Side-chain replacements in a minibinder against a PaaI family thioesterase

The target was a PaaI family thioesterase from Actinomycetota.

Target sequence: MTFWENFLDDAVAGVGTPPPMVTALRLPRIAGWEPGRVWGDWELDKDMFHAGGSVFGGYLAALADSFTGLAMSSVLTDEEFFTTSDLRVAYFRPVTTDLHIVAEVLNRGRRQAHVEATFVDDRDKVACKATATQVILPMSEAQGGSNGEKA

Starting binder sequence: SDDDDEKVEVKVKIVDEDDDKGNVLVNVTVRVRAKGGDDDDVEEKVITARIPKSSYKLVKNILQGGYKSEEQAVSKAKRYLEPFERLAKQ

The predicted pose of the binder on its target:
């Protein structure tokens, strides 16, 4: 079992203390994963509303960053890690319900991957979509690379 | 209100550096405070591994923290150290 497979299994099972950002942002555990795909549910948390009465778009971006990074992890070897170079979120509808979130690797090349997250509300409508461009690096550069990778 | 709970914590520290190969020697310390025990009832288990220096922060961030049991903590430490020990041998 690879480092990344262990990491994803532990994320599903809730093994150990989560990274501080998971606690600080109240990020959900993923419900499951397979190579190229992760999914989970986010229960509505009204603390994340902006003044207009729906989920703050910046919070949806944090969920997207988390889910796309976990999906990217599912296609890495022990010799690889990644850094996210771009995250784009398109907001289609206000979010006022629980969400089902699926992240999928659309394409993995040698040096880059493209990952998409889709957020579906409790009316089965796509509320937003995100895309991430992720740069694949040797694991030997994990401490010397860009910050901000899943932390 | 949780005085009866067993407390399991993991700390990761560099204990030696090997500049010739870019590796570090790390101790993964699993500390267990027994339920209802005094502060003197702390048990420690130390797992030592040689890993690439570049991997130290990642390994520390993943392993450090609280656990539900000593078995869970030891199992996770061994699973995550093994691939980096392989990389250090290259």
């Amino acid at each position: 079992m690879t480092f990344w497979e262990n990491f994803l299994d532990d994320a599903v099972a809730g093994v150990g203390t989560p990274p501080p950002m998971v606690t600080a942002l109240r990020l959900p555990r993923i419900a499951g994963w397979e190579p190229g795909r992760v999914w989970g549910d986010w229960e509505l948390d009204k603390d994340m509303f902006h003044a207009g009465g729906s989920v703050f778009g910046g919070y949806l971006a944090a969920l997207a960053d988390s889910f796309t990074g976990l999906a990217m992890s599912s296609v890495l070897t022990d010799e690889e890690f990644f850094t996210t170079s771009d995250l784009r979120v398109a907001y289609f509808r206000p979010v006022t319900t629980d969400l089902h979130i699926v992240a999928e690797v659309l394409n993995r090349g040698r040096r880059q991957a493209h990952v998409e997250a889709t957020f579906v509300d409790d009316r089965d409508k796509v509320a937003c979509k995100a895309t991430a461009t992720q740069v694949i690096l040797p694991m030997s550069e994990a401490q010397g690379g860009s910050n901000g990778e899943k932390a | 209100s949780d005085d009866d709970d067993e407390k399991v914590e993991v700390k990761v520290k560099i204990v030696d550096e090997d500049d010739d190969k870019g590796n570090v020697l790390v101790n993964v310390t699993v500390r267990v405070r027994a339920k209802g025990g005094d502060d003197d009832d702390v048990e420690e288990k130390v797992i030592t591994a040689r890993i690439p220096k570049s991997s130290y922060k990642l390994v520390k961030n993943i392993l450090q923290g609280g656990y539900k049991s000593e078995e869970q903590a030891v199992s996770k430490a061994k699973r995550y150290l093994e691939p980096f020990e392989r990389l250090a041998k290259q």

All structures and effects described here came from comparing computed models of the complex, and none was measured.

1. Phe84 to Tyr. In the binder's second helix, Phe84 lay against target Phe3 and Met139. The mutant ranked worse, and the starting design remained the template. The model could not place the binder reliably; the added hydroxyl may have been poorly accommodated between these nonpolar partners.

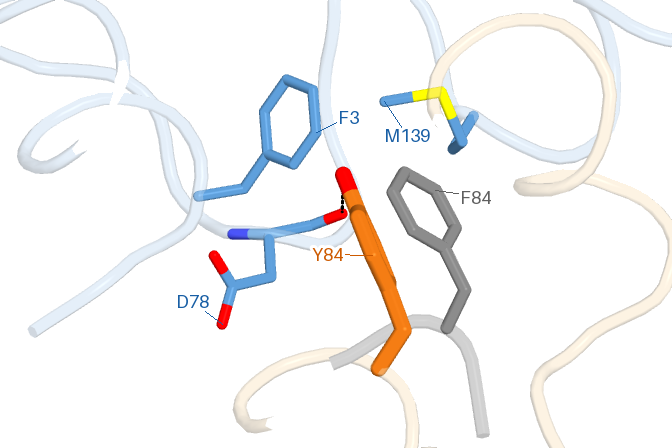
Phe84 to Tyr near target Phe3, Asp78 and Met139, with the old side chain gray, the new one orange and target residues blue. In every panel, a dashed line is a polar contact in that particular model; a bond that most other predictions lack is treated as absent in the text.

2. Ile62 to Val. This first-helix residue touched target Phe3 and Phe7. The replacement was expected to enhance affinity, and the mutant became the template. Val62 kept both contacts, while binder Leu87 lost its contact with target Met139. Being one carbon smaller, valine perhaps fitted more comfortably against the two rings.

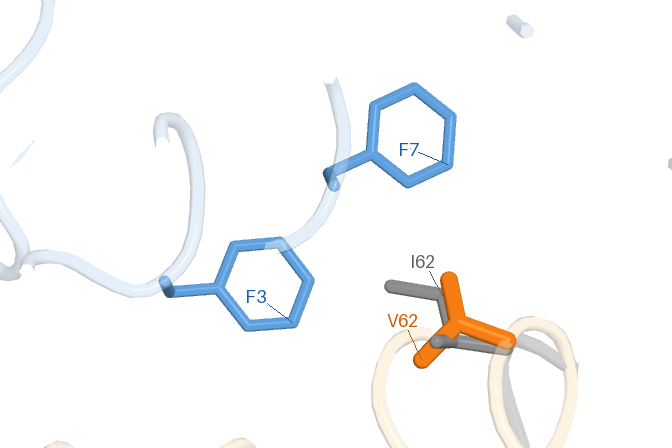
Ile62 to Val, shown with target Phe3 and Phe7.

3. Tyr56 to Phe. Tyr56, in the first helix, made no consistent contact with the target. The mutant ranked about the same and was not kept. Phe56 also stayed out of the interface, which suggested that the hydroxyl had contributed little.

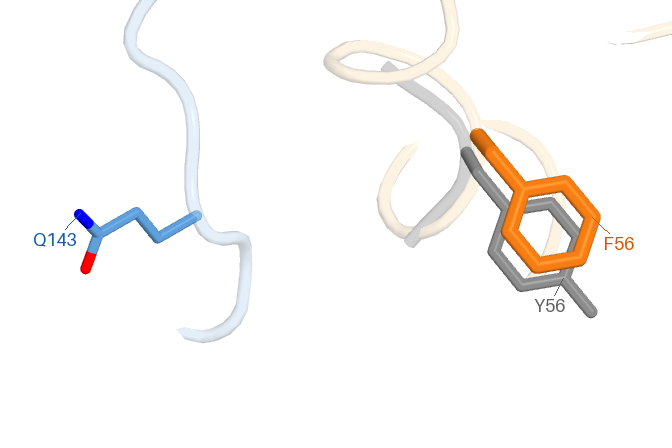
Tyr56 to Phe, shown with target Gln143.

4. Ser54 to Leu. From the first helix, Ser54 hydrogen-bonded to the backbone of target Met139 and touched Ser140. This mutant was predicted to bind more weakly and was set aside. Leu54 touched target Ser140 and Gln143, but the hydrogen bond was gone. The extra nonpolar contact apparently did not make up for the lost hydroxyl.

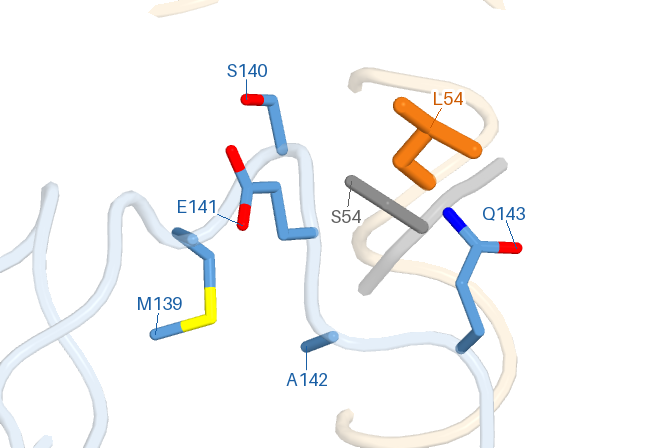
Ser54 to Leu beside target residues Met139 through Gln143.

5. Leu87 to Ala. In the template, this second-helix leucine rested against target Glu79. The replacement was computed to be unfavorable, so leucine stayed. Ala87 had no lasting contact with the target, its single methyl group probably being too short to reach.

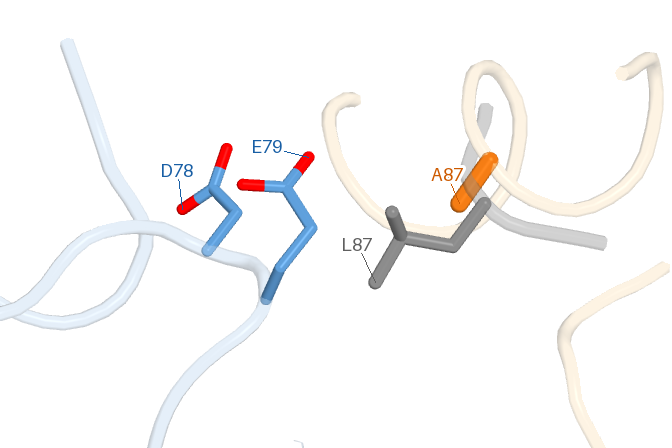
Leu87 to Ala near target Asp78 and Glu79.

6. Leu58 to Arg. Leu58 reached from the first helix to target Phe3, Trp4 and Met139. The mutant ranked far worse and was dropped. No dependable binding arrangement emerged. A likely cause was the cost of putting a long, charged side chain among three hydrophobic residues.

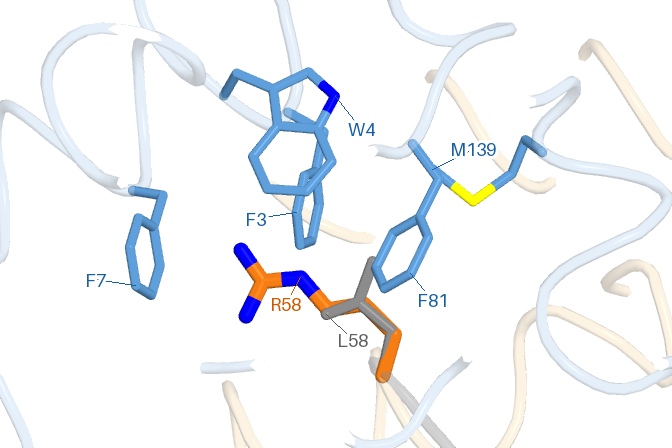
Leu58 to Arg, laid onto the template's pose, with target Phe3, Trp4, Phe7, Phe81 and Met139.

7. Tyr56 to His and Gly65 to Lys. Tyr56 had no regular partner on the target, and Gly65, in the loop between the binder's helices, only grazed target Thr17. The pair was predicted to destabilize the complex greatly and was not carried forward. The binder's position became uncertain. Lysine may have disturbed a loop shape that relied on glycine, but neither replacement was tested alone.

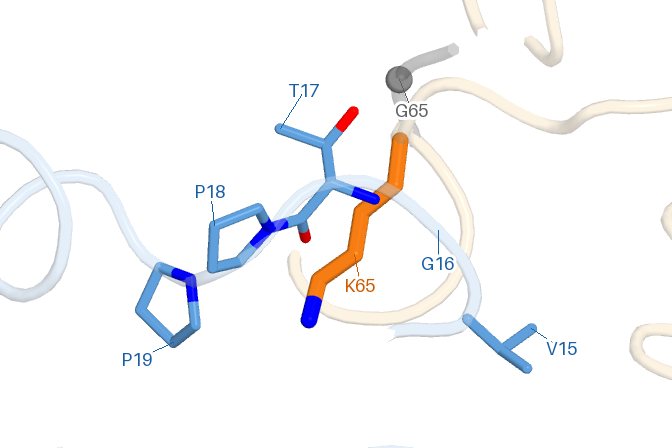
Gly65 to Lys, laid onto the template's pose, beside target residues Val15 through Pro19.

8. Arg79 to Phe. In the binder's second helix, Arg79 lay against target Asn6, hydrogen-bonded to it and formed a salt bridge with Asp10. A large reduction in affinity was expected, and the template stood. The model found no convincing placement, plausibly because a phenyl ring could supply neither the hydrogen bond nor the positive charge.

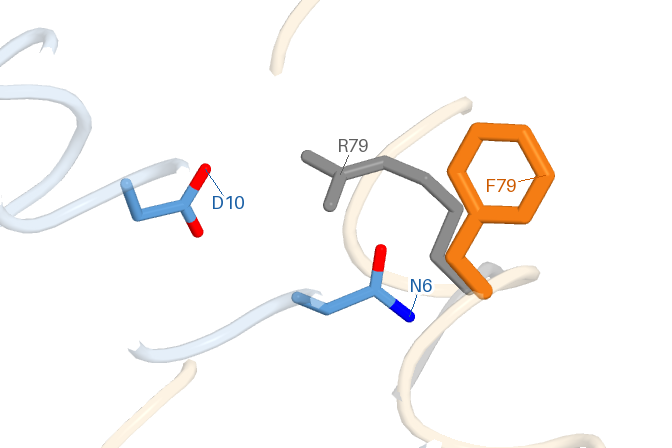
Arg79 to Phe, shown with target Asn6 and Asp10.

9. Leu58 to Val and Leu87 to Tyr. Leu58 contacted target Phe3, Trp4 and Met139, and Leu87 contacted target Glu79. The double mutant was predicted to bind much more weakly and was discarded. Its docking was too uncertain to assign contacts. Valine might have underfilled the hydrophobic patch, or tyrosine crowded its neighbors; the two effects could not be separated.

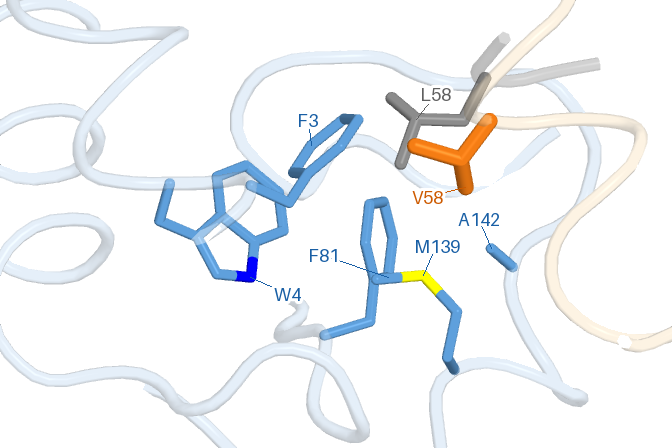
Leu58 to Val, shown with target Phe3, Trp4, Phe81, Met139 and Ala142.

10. Gln72 to Glu. Gln72, in the second helix, leaned on target Val15. The mutant ranked better and became the template. Glu72 kept that contact. Elsewhere, binder Gly66 gained a backbone-to-backbone hydrogen bond with target Thr17, and binder Lys76 lost its bond to the backbone of Val15. The new charge formed no salt bridge with the target, so the benefit may have come indirectly, through the loop.

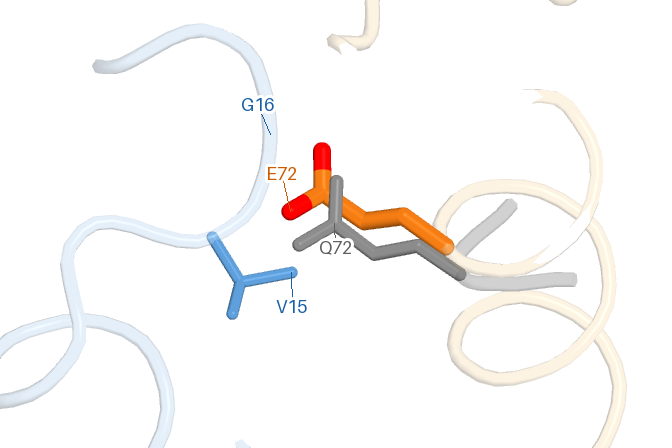
Gln72 to Glu near target Val15 and Gly16.

11. Lys57 to Thr. This first-helix lysine only brushed target Gln143. Predicted affinity was essentially unchanged, and the template kept its lysine. Thr57 made an equally faint contact with target Gly144, suggesting that neither side chain contributed much.

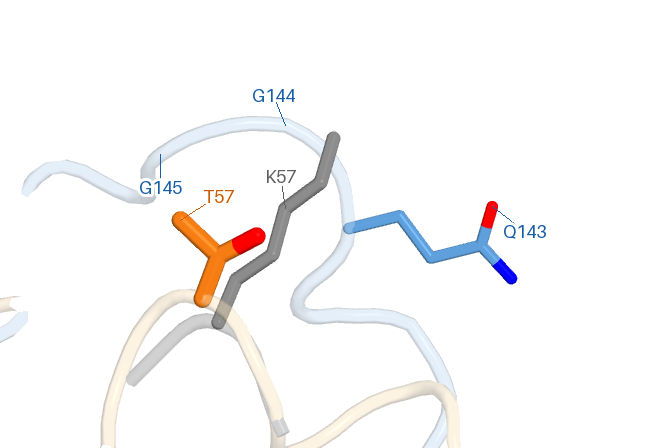
Lys57 to Thr beside target Gln143, Gly144 and Gly145.

12. Gly66 to Tyr. The backbone of this loop glycine made hydrogen bonds with target Thr17, including one to its backbone. The replacement was expected to reduce affinity and was not adopted. Tyr66 preserved the bonds and added no contact, so the contacts did not explain the loss. Strain in the loop was one possibility.

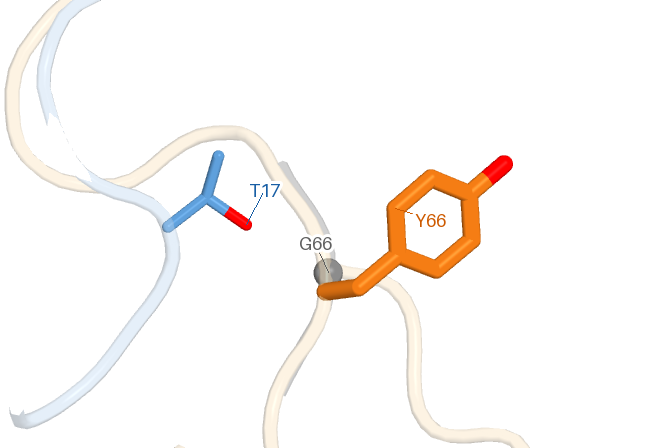
Gly66 to Tyr, shown with target Thr17.

13. Phe84 to Trp. The template's Phe84 still touched target Phe3 and Met139. The mutant ranked worse, leaving the template unchanged. Trp84 met the same two residues, and the backbone of binder Arg79 gained a hydrogen bond to target Asn6. Together with the tyrosine result, this suggested limited room for anything larger than phenylalanine.

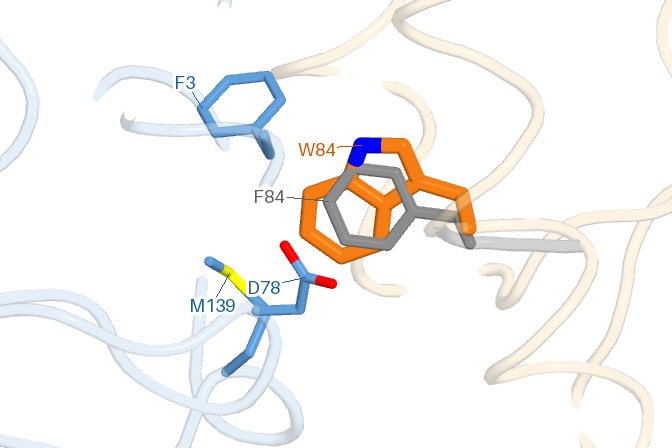
Phe84 to Trp near target Phe3, Asp78 and Met139.

14. Leu58 to Tyr. Leu58 sat against target Phe3, Trp4 and Met139. This replacement was computed to be strongly unfavorable, and leucine was retained. Tyr58 kept those partners and also reached target Phe81 and Ala142. Binder Pro83 gained contact with target Thr2, and the Arg79 backbone bonded to target Asn6, but binder Gly66 lost its backbone-to-backbone bond with Thr17. The bulky ring may have shifted the binder, adding contacts at the expense of fit.

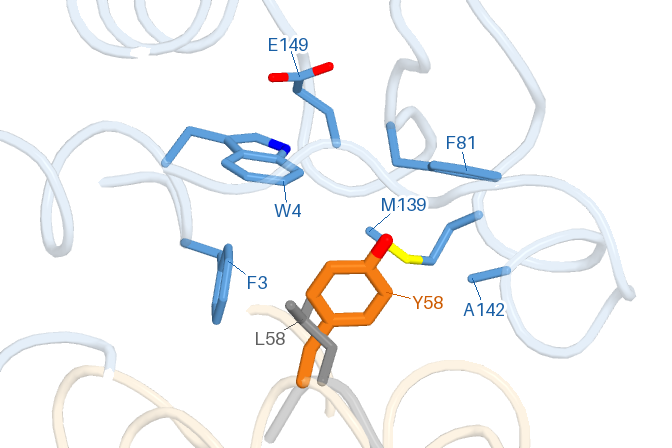
Leu58 to Tyr, shown with target Phe3, Trp4, Phe81, Met139, Ala142 and Glu149.

15. Arg79 to Lys. Binder Arg79 engaged target Asn6 through contact and a hydrogen bond, and Asp10 through a salt bridge. Weaker binding was predicted, and the mutant was set aside. Lys79 kept the salt bridge and still touched Asn6, but no longer hydrogen-bonded to it. Arginine's broad guanidinium group seemed better able to serve both partners at once.

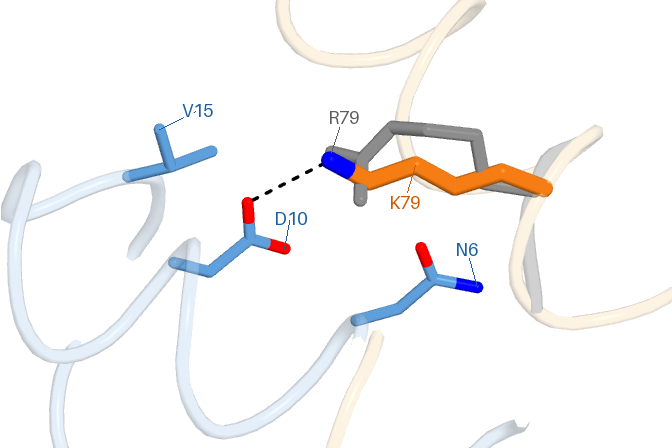
Arg79 to Lys near target Asn6, Asp10 and Val15.

16. Glu72 to Asp. Glu72 rested on target Val15. The replacement was predicted to destabilize the complex, so glutamate stayed. Asp72 carried the same charge but scarcely reached the valine, which suggested that side-chain length mattered here.

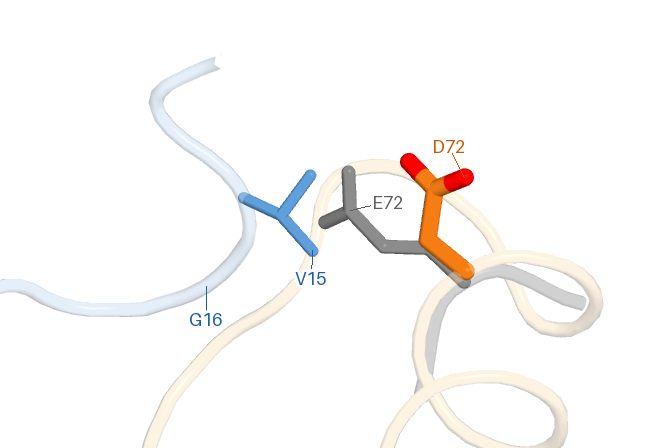
Glu72 to Asp, shown with target Val15 and Gly16.

17. Lys57 to Thr and Phe84 to Met. Lys57 lightly touched target Gln143, and Phe84 contacted target Phe3 and Met139. The mutant was predicted to bind more tightly and became the template. Thr57 settled against target Gly144, and Met84 touched only Phe3. Binder Ser55 and Leu87 picked up Met139, Lys76 regained its bond to the backbone of target Val15, and Gly66 lost its backbone-to-backbone bond with Thr17. Since Thr57 alone had been neutral, Met84 was the likelier source of the gain, although it was not tested singly. Its slender, flexible side chain may have let neighboring residues close around Met139.

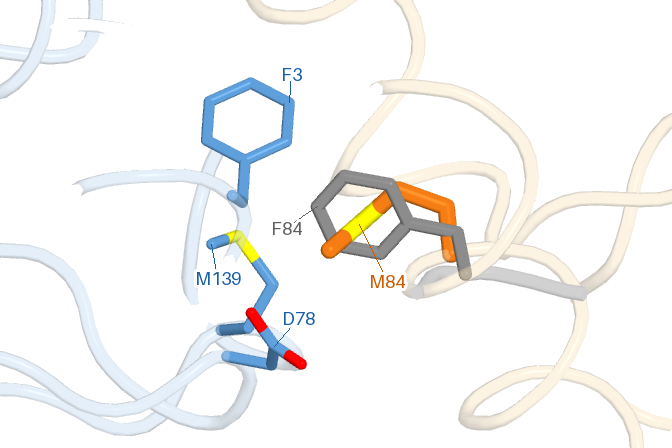
Phe84 to Met near target Phe3, Asp78 and Met139.

Mutant 17 was the best design overall. It carried Lys57 to Thr, Ile62 to Val, Gln72 to Glu and Phe84 to Met, ranked far better than the starting design and had a confidently predicted interface.

Final binder sequence: SDDDDEKVEVKVKIVDEDDDKGNVLVNVTVRVRAKGGDDDDVEEKVITARIPKSSYTLVKNVLQGGYKSEEEAVSKAKRYLEPMERLAKQ

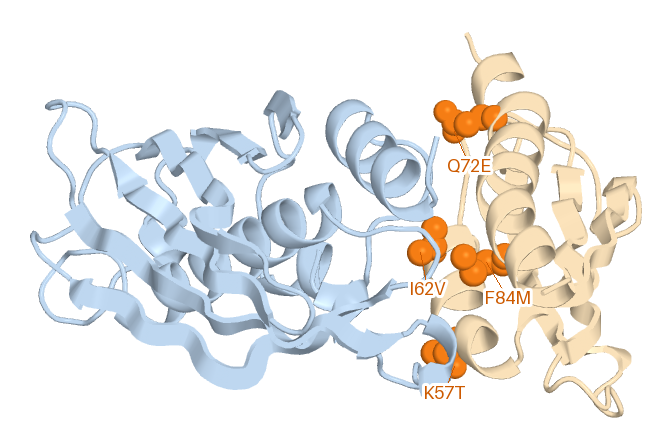
The final complex, with the target pale blue, the binder pale orange and the side chains that differ from the start as orange spheres.

The predictions favored medium-sized nonpolar side chains against the target's hydrophobic patch of Phe3, Trp4, Phe7 and Met139: binder Leu58, Val62 and, as tested alongside Thr57, Met84. Leu87 bordered this patch and did better than alanine. Binder Tyr80 touched target Phe3, Asn6, Phe7 and Asp10 and hydrogen-bonded to the last three, but was never varied.

Around the patch, the models favored arginine at binder position 79 for target Asn6 and Asp10, serine at 54 for the Met139 backbone, glutamate at 72 to reach Val15, and glycine at 66 beside Thr17. Binder Arg86, also untested, formed a salt bridge with target Asp78. Positions 56 and 57 tolerated the single replacements tried.

The predictions argued against arginine or tyrosine at binder position 58, larger aromatics at 84, shorter side chains at 72 and 87, and giving up the side-chain hydrogen bonds at 54 and 79. A close fit appeared to matter more than touching additional target residues.